The target is an XRE family transcriptional regulator from Sphingomonas: MTAPPRARLVITADMARKNLGAIAAERGITLTSLSALLGRSAAYMQQYVQRGSPKWLDPDDRLLLAKHLQVDERLLGARDPWTPGEG

The starting binder is a 121-residue nanobody: QVQLQESGGGLVQAGGSLRLSCAASGRLSRFLGVGWYRQAPGKERELVATIFFDGDTDYADSVRGRFTIARDNAKNTVYLQMNSLNPEDTAVYYCNALRLGRSGIGYDDYWGQGTQVTVSS

Backbone model:
């Protein structure tokens, strides 16, 4: 039996933005609608996902997205993450 | 359950090339991303290259310009082409795939068993 060596998975800034893009695409959710959710310009989420501008989302925005999408905030780069199923 | 299997490692002289393969038992197109990591003796595992769901790639500075990651969805395989190898590239190379956890809760990551790359001076 071979066991993979355990390593801490590190979510980089580029991984975080690409993860968000992948989740939205998989679920058929437009980046424009996520911009609207955050109360930001229509292009905001596209610029984040595609260009990395900003490098990291504001923590409040990241949390709202994680809750809306019901995904682990760690996938979006959180160091002290919210996860689905927590009060 | 997804299994990842690396292959293509071996012994190569400095300046040489190798191509690593990571074959998956599940669809790679359903993953958020696939990365290659390496771990040299006595060192921590480090990220080498990533290919994202949309085909974009990223590389560690130490390999940028020398290594290329690519995905073949038809073969369910991710490759790492390694050129201009030097002894500091000697390590066990692992592939890792990241996906959403079941029903979107949490996340799962899968690791292969590793393949040894040894670059002689």
């Amino acid at each position: 039996m071979t066991a993979p060596p355990r390593a801490r998975l590190v979510i980089t800034a580029d991984m975080a933005r690409k993860n968000l893009g992948a989740i939205a695409a998989e679920r058929g959710i437009t980046l424009t609608s996520l911009s609207a959710l955050l109360g930001r310009s229509a292009a905001y989420m596209q610029q984040y996902v595609q260009r990395g501008s900003p490098k990291w989302l504001d923590p409040d925005d990241r949390l709202l997205l994680a809750k809306h999408l019901q995904v682990d905030e760690r996938l979006l780069g959180a160091r002290d993450p919210w996860t689905p199923g927590e009060g | 359950q997804v299994q990842l299997q690396e292959s293509g490692g071996g012994l190569v002289q400095a300046g040489g090339s190798l191509r690593l393969s990571c074959a998956a038992s599940g669809r790679l197109s359903r993953f958020l991303g696939v990365g290659w990591y390496r771990q040299a003796p006595g060192k921590e595992r480090e990220l080498v290259a990533t290919i994202f769901f949309d085909g974009d790639t990223d590389y560690a500075d130490s390999v940028r310009g020398r290594f290329t990651i690519a995905r073949d969805n038809a073969k369910n395989t991710v490759y790492l082409q390694m050129n201009s190898l030097n002894p500091e590239d000697t390590a066990v190379y692992y592939c890792n795939a990241l996906r959403l956890g079941r029903s979107g809760i949490g996340y799962d990551d899968y690791w292969g068993q590793g393949t040894q790359v040894t670059v002689s001076s």

The site includes a loop carrying target Leu9, Val10 and Ile11, a helical stretch from Asp14 to Arg27, and a patch from Gln70 to Leu75. Numbering is sequential along each chain, not by an antibody scheme.

Structures and effects on binding are all computed, not measured. Each trial alters the reference, meaning the best design so far, and is compared with it.

## Trial 1: F53L

Q: Binder Phe53, in CDR2, rests on target Ala22. If built, would the F53L variant beat the reference at binding?

A: Probably not; it is predicted to fall short. No reliable bound arrangement emerges, but leucine may cover this part of the helix less well than an aromatic ring.

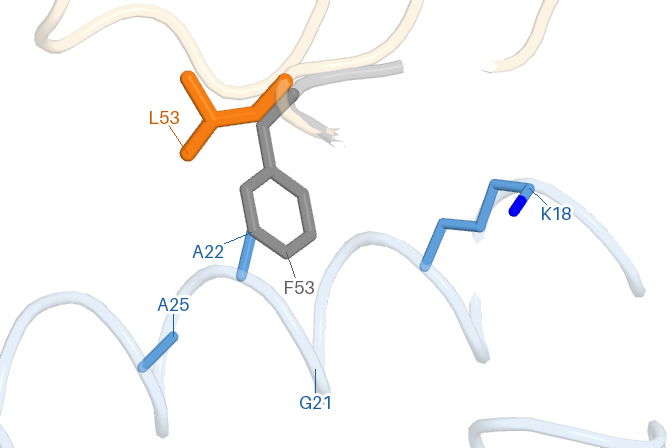
F53L near target Lys18, Gly21, Ala22 and Ala25, with the old side chain gray, the new one orange and target residues blue. Each close-up shows one of several predicted models, with close polar atoms joined by dashes; the discussion ignores those that don't recur across predictions.

## Trial 2: F53E

Q: Is F53E, which replaces the same ring on target Ala22 with an acid, likely to make the binder stickier?

A: No, likely far less sticky. Its placement is uncertain, but a charged group plausibly suits this small nonpolar patch even less than leucine does.

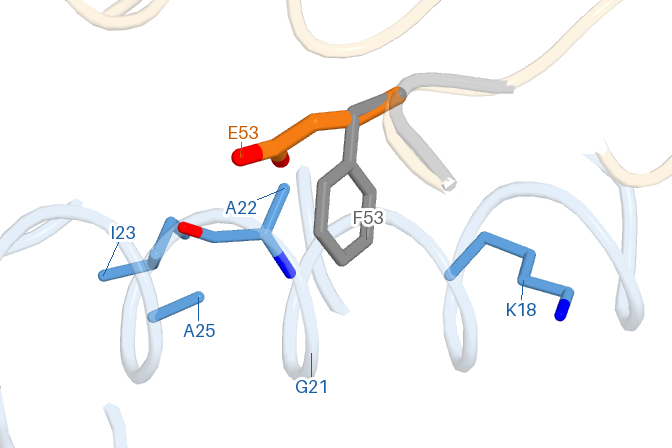
F53E overlaid on the reference pose, near target Gly21, Ala22 and Ala25.

## Trial 3: L32F

Q: Binder Leu32, in CDR1, touches target Asn19 and Leu75. How would you describe the impact of L32F on binding?

A: Strongly negative, most likely. The variant cannot be placed with confidence; a rigid ring may be too bulky for the space between these residues.

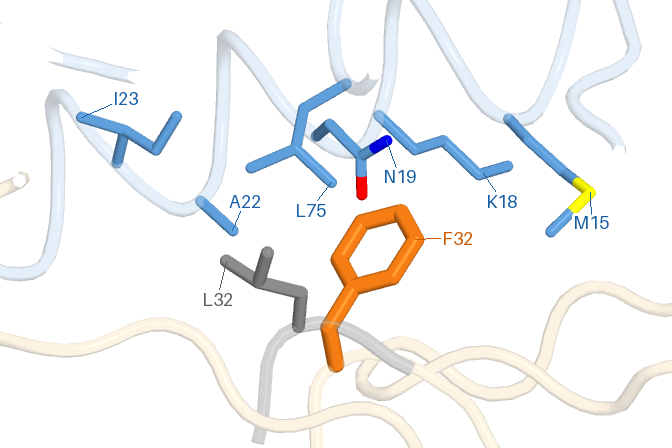
L32F among target Asn19, Ala22, Ile23 and Leu75.

## Trial 4: D58K

Q: Binder Asp58, in CDR2, lies close to target Asp14. Is the D58K variant worse at binding than the reference?

A: No, it is predicted to be better, and D58K is carried forward. Lys58 lies against target Asp14 and forms a salt bridge with it. The gain probably comes from turning repulsion between two acids into attraction.

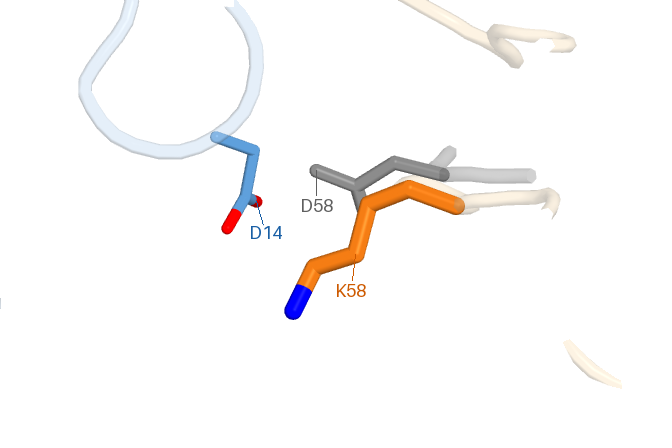
D58K beside target Asp14.

## Trial 5: T50R/F52V

Q: In CDR2, binder Thr50 grazes target Met15, while Phe52 covers target Asp14, Met15 and Lys18. Would a T50R/F52V variant outdo the reference?

A: Probably not; it is expected to fall far short, and its bound position is unclear. Valine may leave the helix uncovered, or arginine may crowd Met15, but the two effects cannot be separated.

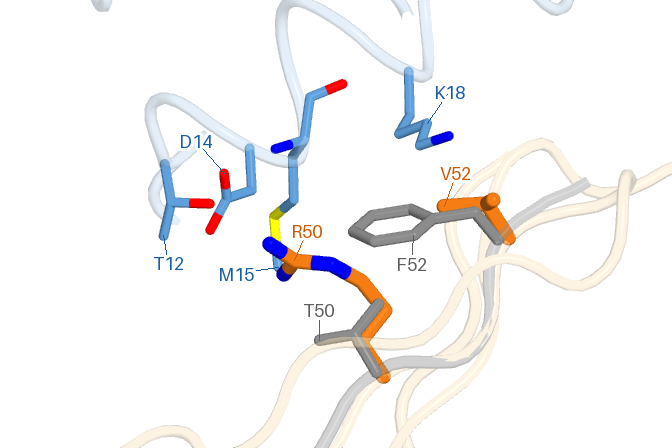
T50R/F52V superimposed on the reference pose, with target Asp14, Met15 and Lys18.

## Trial 6: N96D/G106F

Q: In CDR3, binder Asn96 contacts target Leu9, and Gly106 brushes target Asp72 and Leu75. Is N96D/G106F likely to make the binder stickier?

A: No, likely much less sticky. There is no dependable complex to inspect. A charge beside nonpolar Leu9, a ring in place of glycine, or both could be responsible.

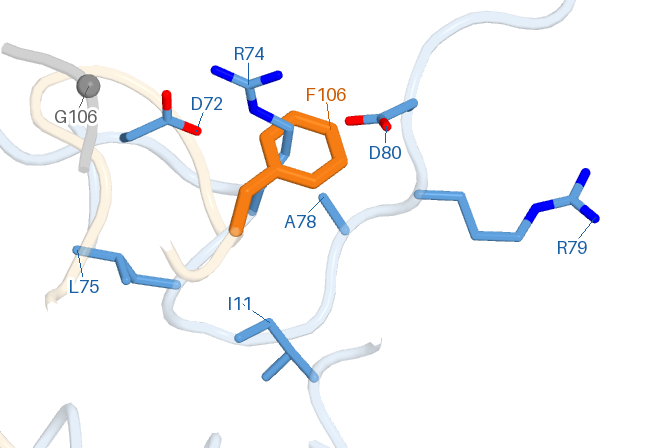
G106F overlaid on the reference pose, near target Asp72, Arg74 and Leu75.

## Trial 7: G106Y

Q: G106Y alone alters the binder glycine that skims target Asp72 and Leu75. What is its impact on binding?

A: Very negative, most likely. The new contacts are uncertain. The loop may have no room for a side chain here, or may need a backbone shape that glycine adopts most easily.

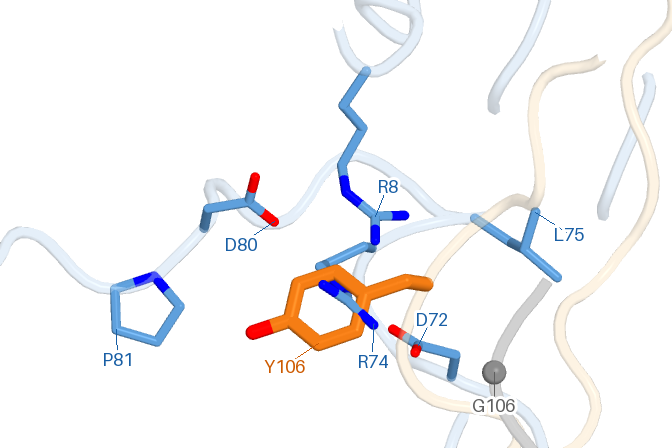
G106Y placed on the reference pose, beside target Asp72, Arg74 and Leu75.

## Trial 8: L100I

Q: Binder Leu100, in CDR3, sits against target Ile23 and Val71. Does the L100I variant bind worse than the reference?

A: No, they are predicted to be comparable, and Leu100 stays. Ile100 keeps the contact with target Ile23 but loses Val71, suggesting that a similar hydrophobic group on Ile23 is enough.

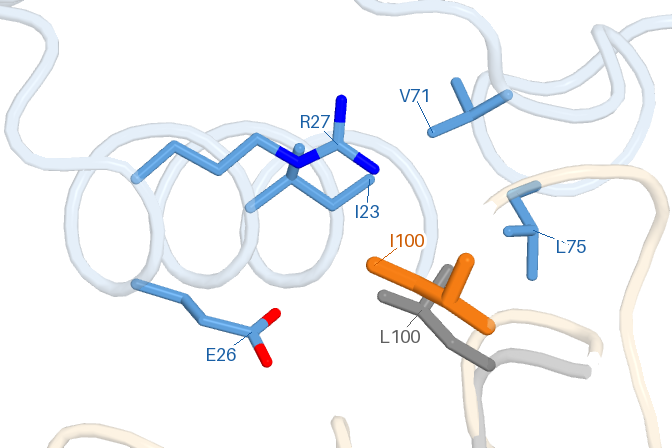
L100I with target Ile23, Val71 and Leu75.

## Trial 9: N96S

Q: N96S shortens the binder asparagine that meets target Leu9. If built, would this variant beat the reference?

A: Probably not; they are expected to be even, so Asn96 stays. Ser96 only just reaches Leu9, which suggests that the asparagine's contact contributes little.

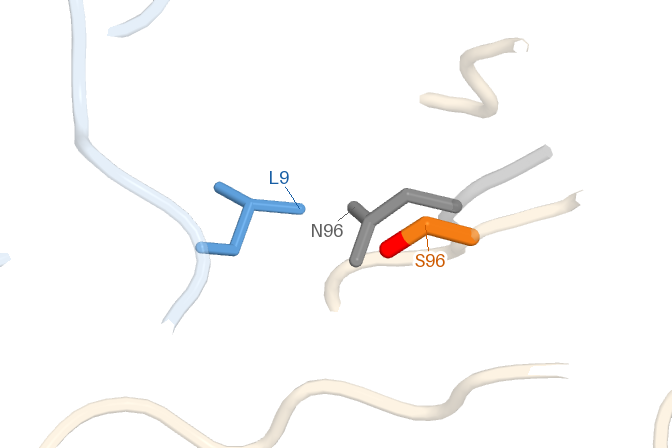
N96S next to target Leu9.

## Trial 10: F52K

Q: Binder Phe52 spans target Asp14, Met15 and Lys18. Is F52K likely to make the binder stickier?

A: No, likely far less sticky, with no well-defined bound position. Although lysine could in principle pair with Asp14, this spot seems to need the ring's broad nonpolar face, a reading consistent with T50R/F52V.

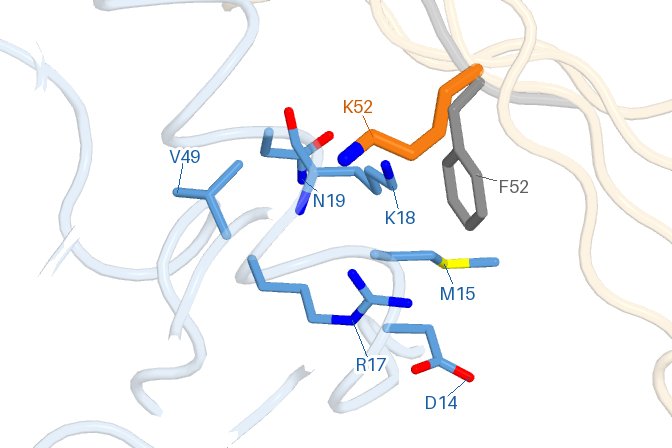
F52K superimposed on the reference pose, near target Asp14, Met15 and Lys18.

## Trial 11: G106N

Q: G106N adds a modest polar side chain where binder Gly106 lightly touches target Asp72 and Leu75. How would you describe its impact?

A: Strongly negative, most likely, and the bound arrangement is unresolved. Since asparagine fares badly just as tyrosine does, the trouble is probably the loss of glycine's small size or backbone freedom.

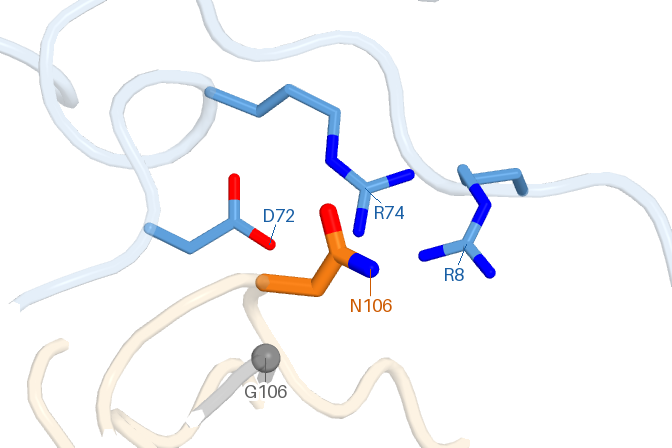
G106N overlaid on the reference pose, with target Arg8, Asp72 and Arg74.

## Trial 12: L98V

Q: Binder Leu98, in CDR3, contacts target Leu9 and Leu75. Is the L98V variant worse at binding than the reference?

A: Yes, it is predicted to be far worse. Its contacts cannot be assigned reliably, but valine is one carbon smaller and may leave a gap in this cluster of leucines.

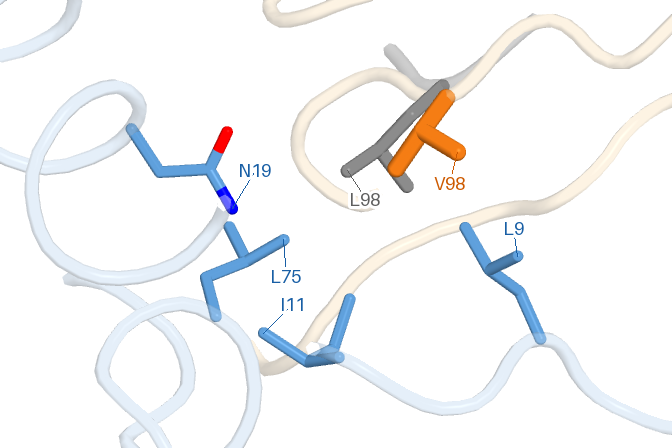
L98V placed on the reference pose, among target Leu9, Ile11 and Leu75.

## Trial 13: D56E

Q: Binder Asp56, in CDR2, lies against target Lys18 and forms a salt bridge with it. Would a D56E variant bind better than the reference?

A: Probably not; it is computed to fall far behind, with no trustworthy placement. The charge is unchanged, so the extra length may put the carboxylate out of position for Lys18.

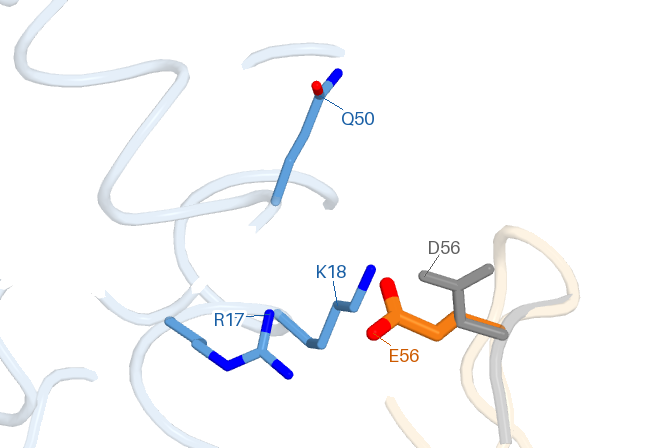
D56E superimposed on the reference pose, near target Arg17, Lys18 and Gln50.

## Trial 14: G33F

Q: Binder Gly33, in CDR1, has no consistent contact with the target. Is G33F likely to make the binder stickier?

A: Yes, likely stickier, and G33F joins D58K in the reference. Phe33 reaches target Leu9, Ile11, Met15 and Asn19, probably filling unused space over a largely hydrophobic patch. That apparently outweighs a cost elsewhere: binder Lys58 loses its salt bridge to target Asp14 and now sits near the like charge of target Arg17.

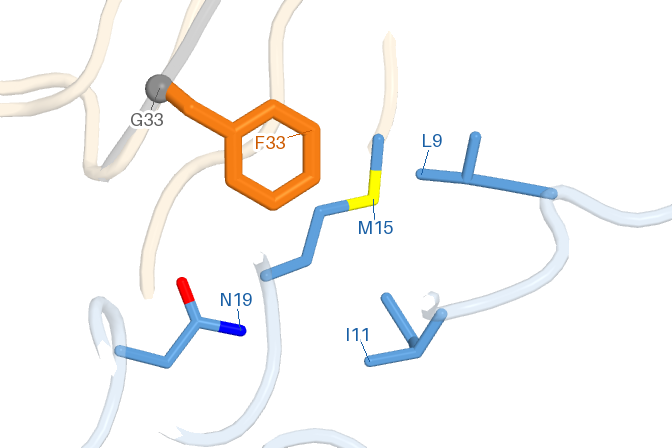
G33F with target Leu9, Ile11, Met15 and Asn19.

## Trial 15: D54E

Q: Binder Asp54, in CDR2, also touches target Lys18 and pairs with its charge. What impact does D54E have on binding?

A: A large negative one, most likely. The geometry of the complex is uncertain, but as at position 56, the pairing seems to depend on aspartate's shorter reach as well as its charge.

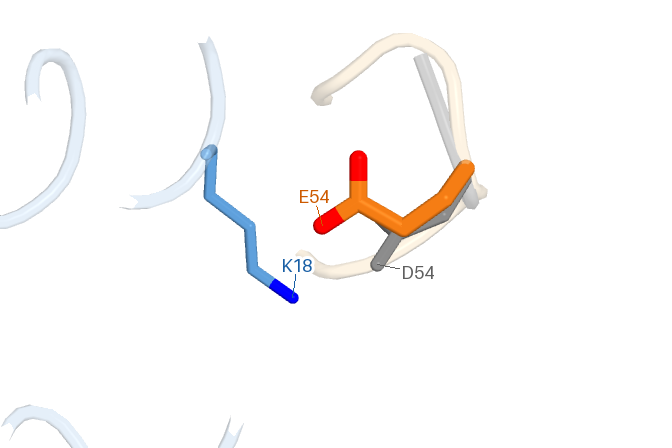
D54E overlaid on the reference pose, beside target Lys18.

## Trial 16: F53W/N96R

Q: Binder Phe53 rests on target Ala22, and binder Asn96 on target Leu9. Is the F53W/N96R variant worse at binding than the reference?

A: No, it is predicted to be far better, and both changes are carried forward. Trp53 spreads over target Lys18, Gly21, Ala22 and Ala25 and hydrogen-bonds to the Lys18 backbone. Arg96 hydrogen-bonds to the backbone of target Val10.

Elsewhere, binder Arg30 gains a salt bridge to target Glu26, Lys58 regains its bridge to Asp14, and the backbone of binder Gly104 hydrogen-bonds to target Arg27. Binder Phe33 loses touch with target Asn19. The small glycine and alanines plausibly offer a flat bed for the larger ring, but neither change is tried alone, so the credit belongs to the pair.

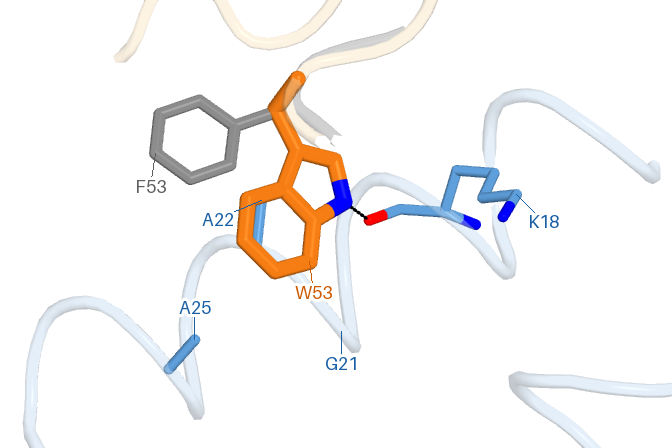
F53W against target Lys18, Gly21, Ala22 and Ala25.

## Trial 17: T50W

Q: Binder Thr50 makes only glancing contact with target Met15. If built, would the T50W variant beat the reference?

A: Probably not; it is expected to fall far short. Trp50 does press against Met15, and binder Asp54 gains packing against target Lys18. However, binder Leu47 loses contact with target Met15, Phe52 with target Asp14, and Trp53 no longer packs against Lys18. The bulky ring seems to win its place at its neighbours' expense.

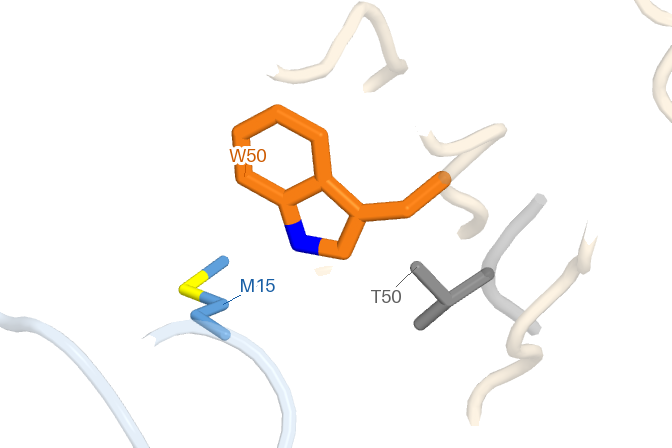
T50W beside target Met15.

## What the target wants

The best design overall is G33F/F53W/D58K/N96R, predicted to bind far better than the starting nanobody: QVQLQESGGGLVQAGGSLRLSCAASGRLSRFLFVGWYRQAPGKERELVATIFWDGDTKYADSVRGRFTIARDNAKNTVYLQMNSLNPEDTAVYYCRALRLGRSGIGYDDYWGQGTQVTVSS

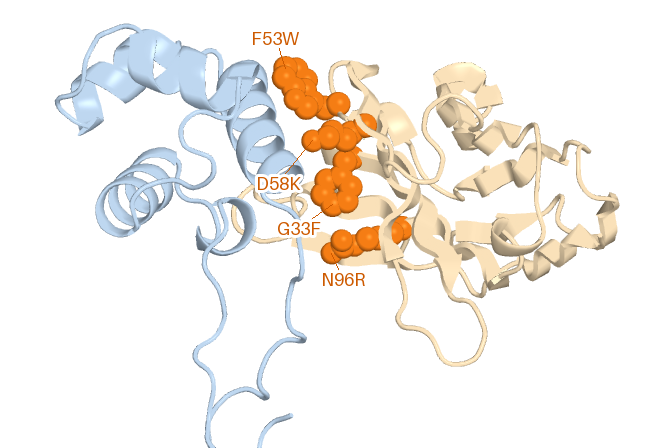
The whole final complex, with the target pale blue, the binder pale orange and side chains that differ from the start as orange spheres.

The predictions favor aromatic cover along the target helix and adjoining loop: binder Phe33 on Ile11 and Met15, Phe52 across Asp14, Met15 and Lys18, and Trp53 over the small residues around Ala22. Trp53 is supported in combination with binder Arg96, which reaches the target backbone at Val10.

They also favor aliphatic side chains of matching size: binder Leu32 on target Asn19, Leu98 on target Leu75, and leucine or isoleucine at position 100 on target Ile23. Binder Tyr107, never varied, covers target Leu9, Asp72, Arg74 and Leu75. The preferred charges are short acids at binder positions 54 and 56 around target Lys18, and a lysine at 58 facing target Asp14.

In the binder, the predictions argue against lengthening either of those aspartates, keeping an acid at 58, removing the ring at 52 or 53, shortening Leu98, adding bulk at 32 or 50, and replacing Gly106. Sparse contact alone is a poor guide to free space: position 33 welcomes a ring, while positions 50 and 106 are best left small.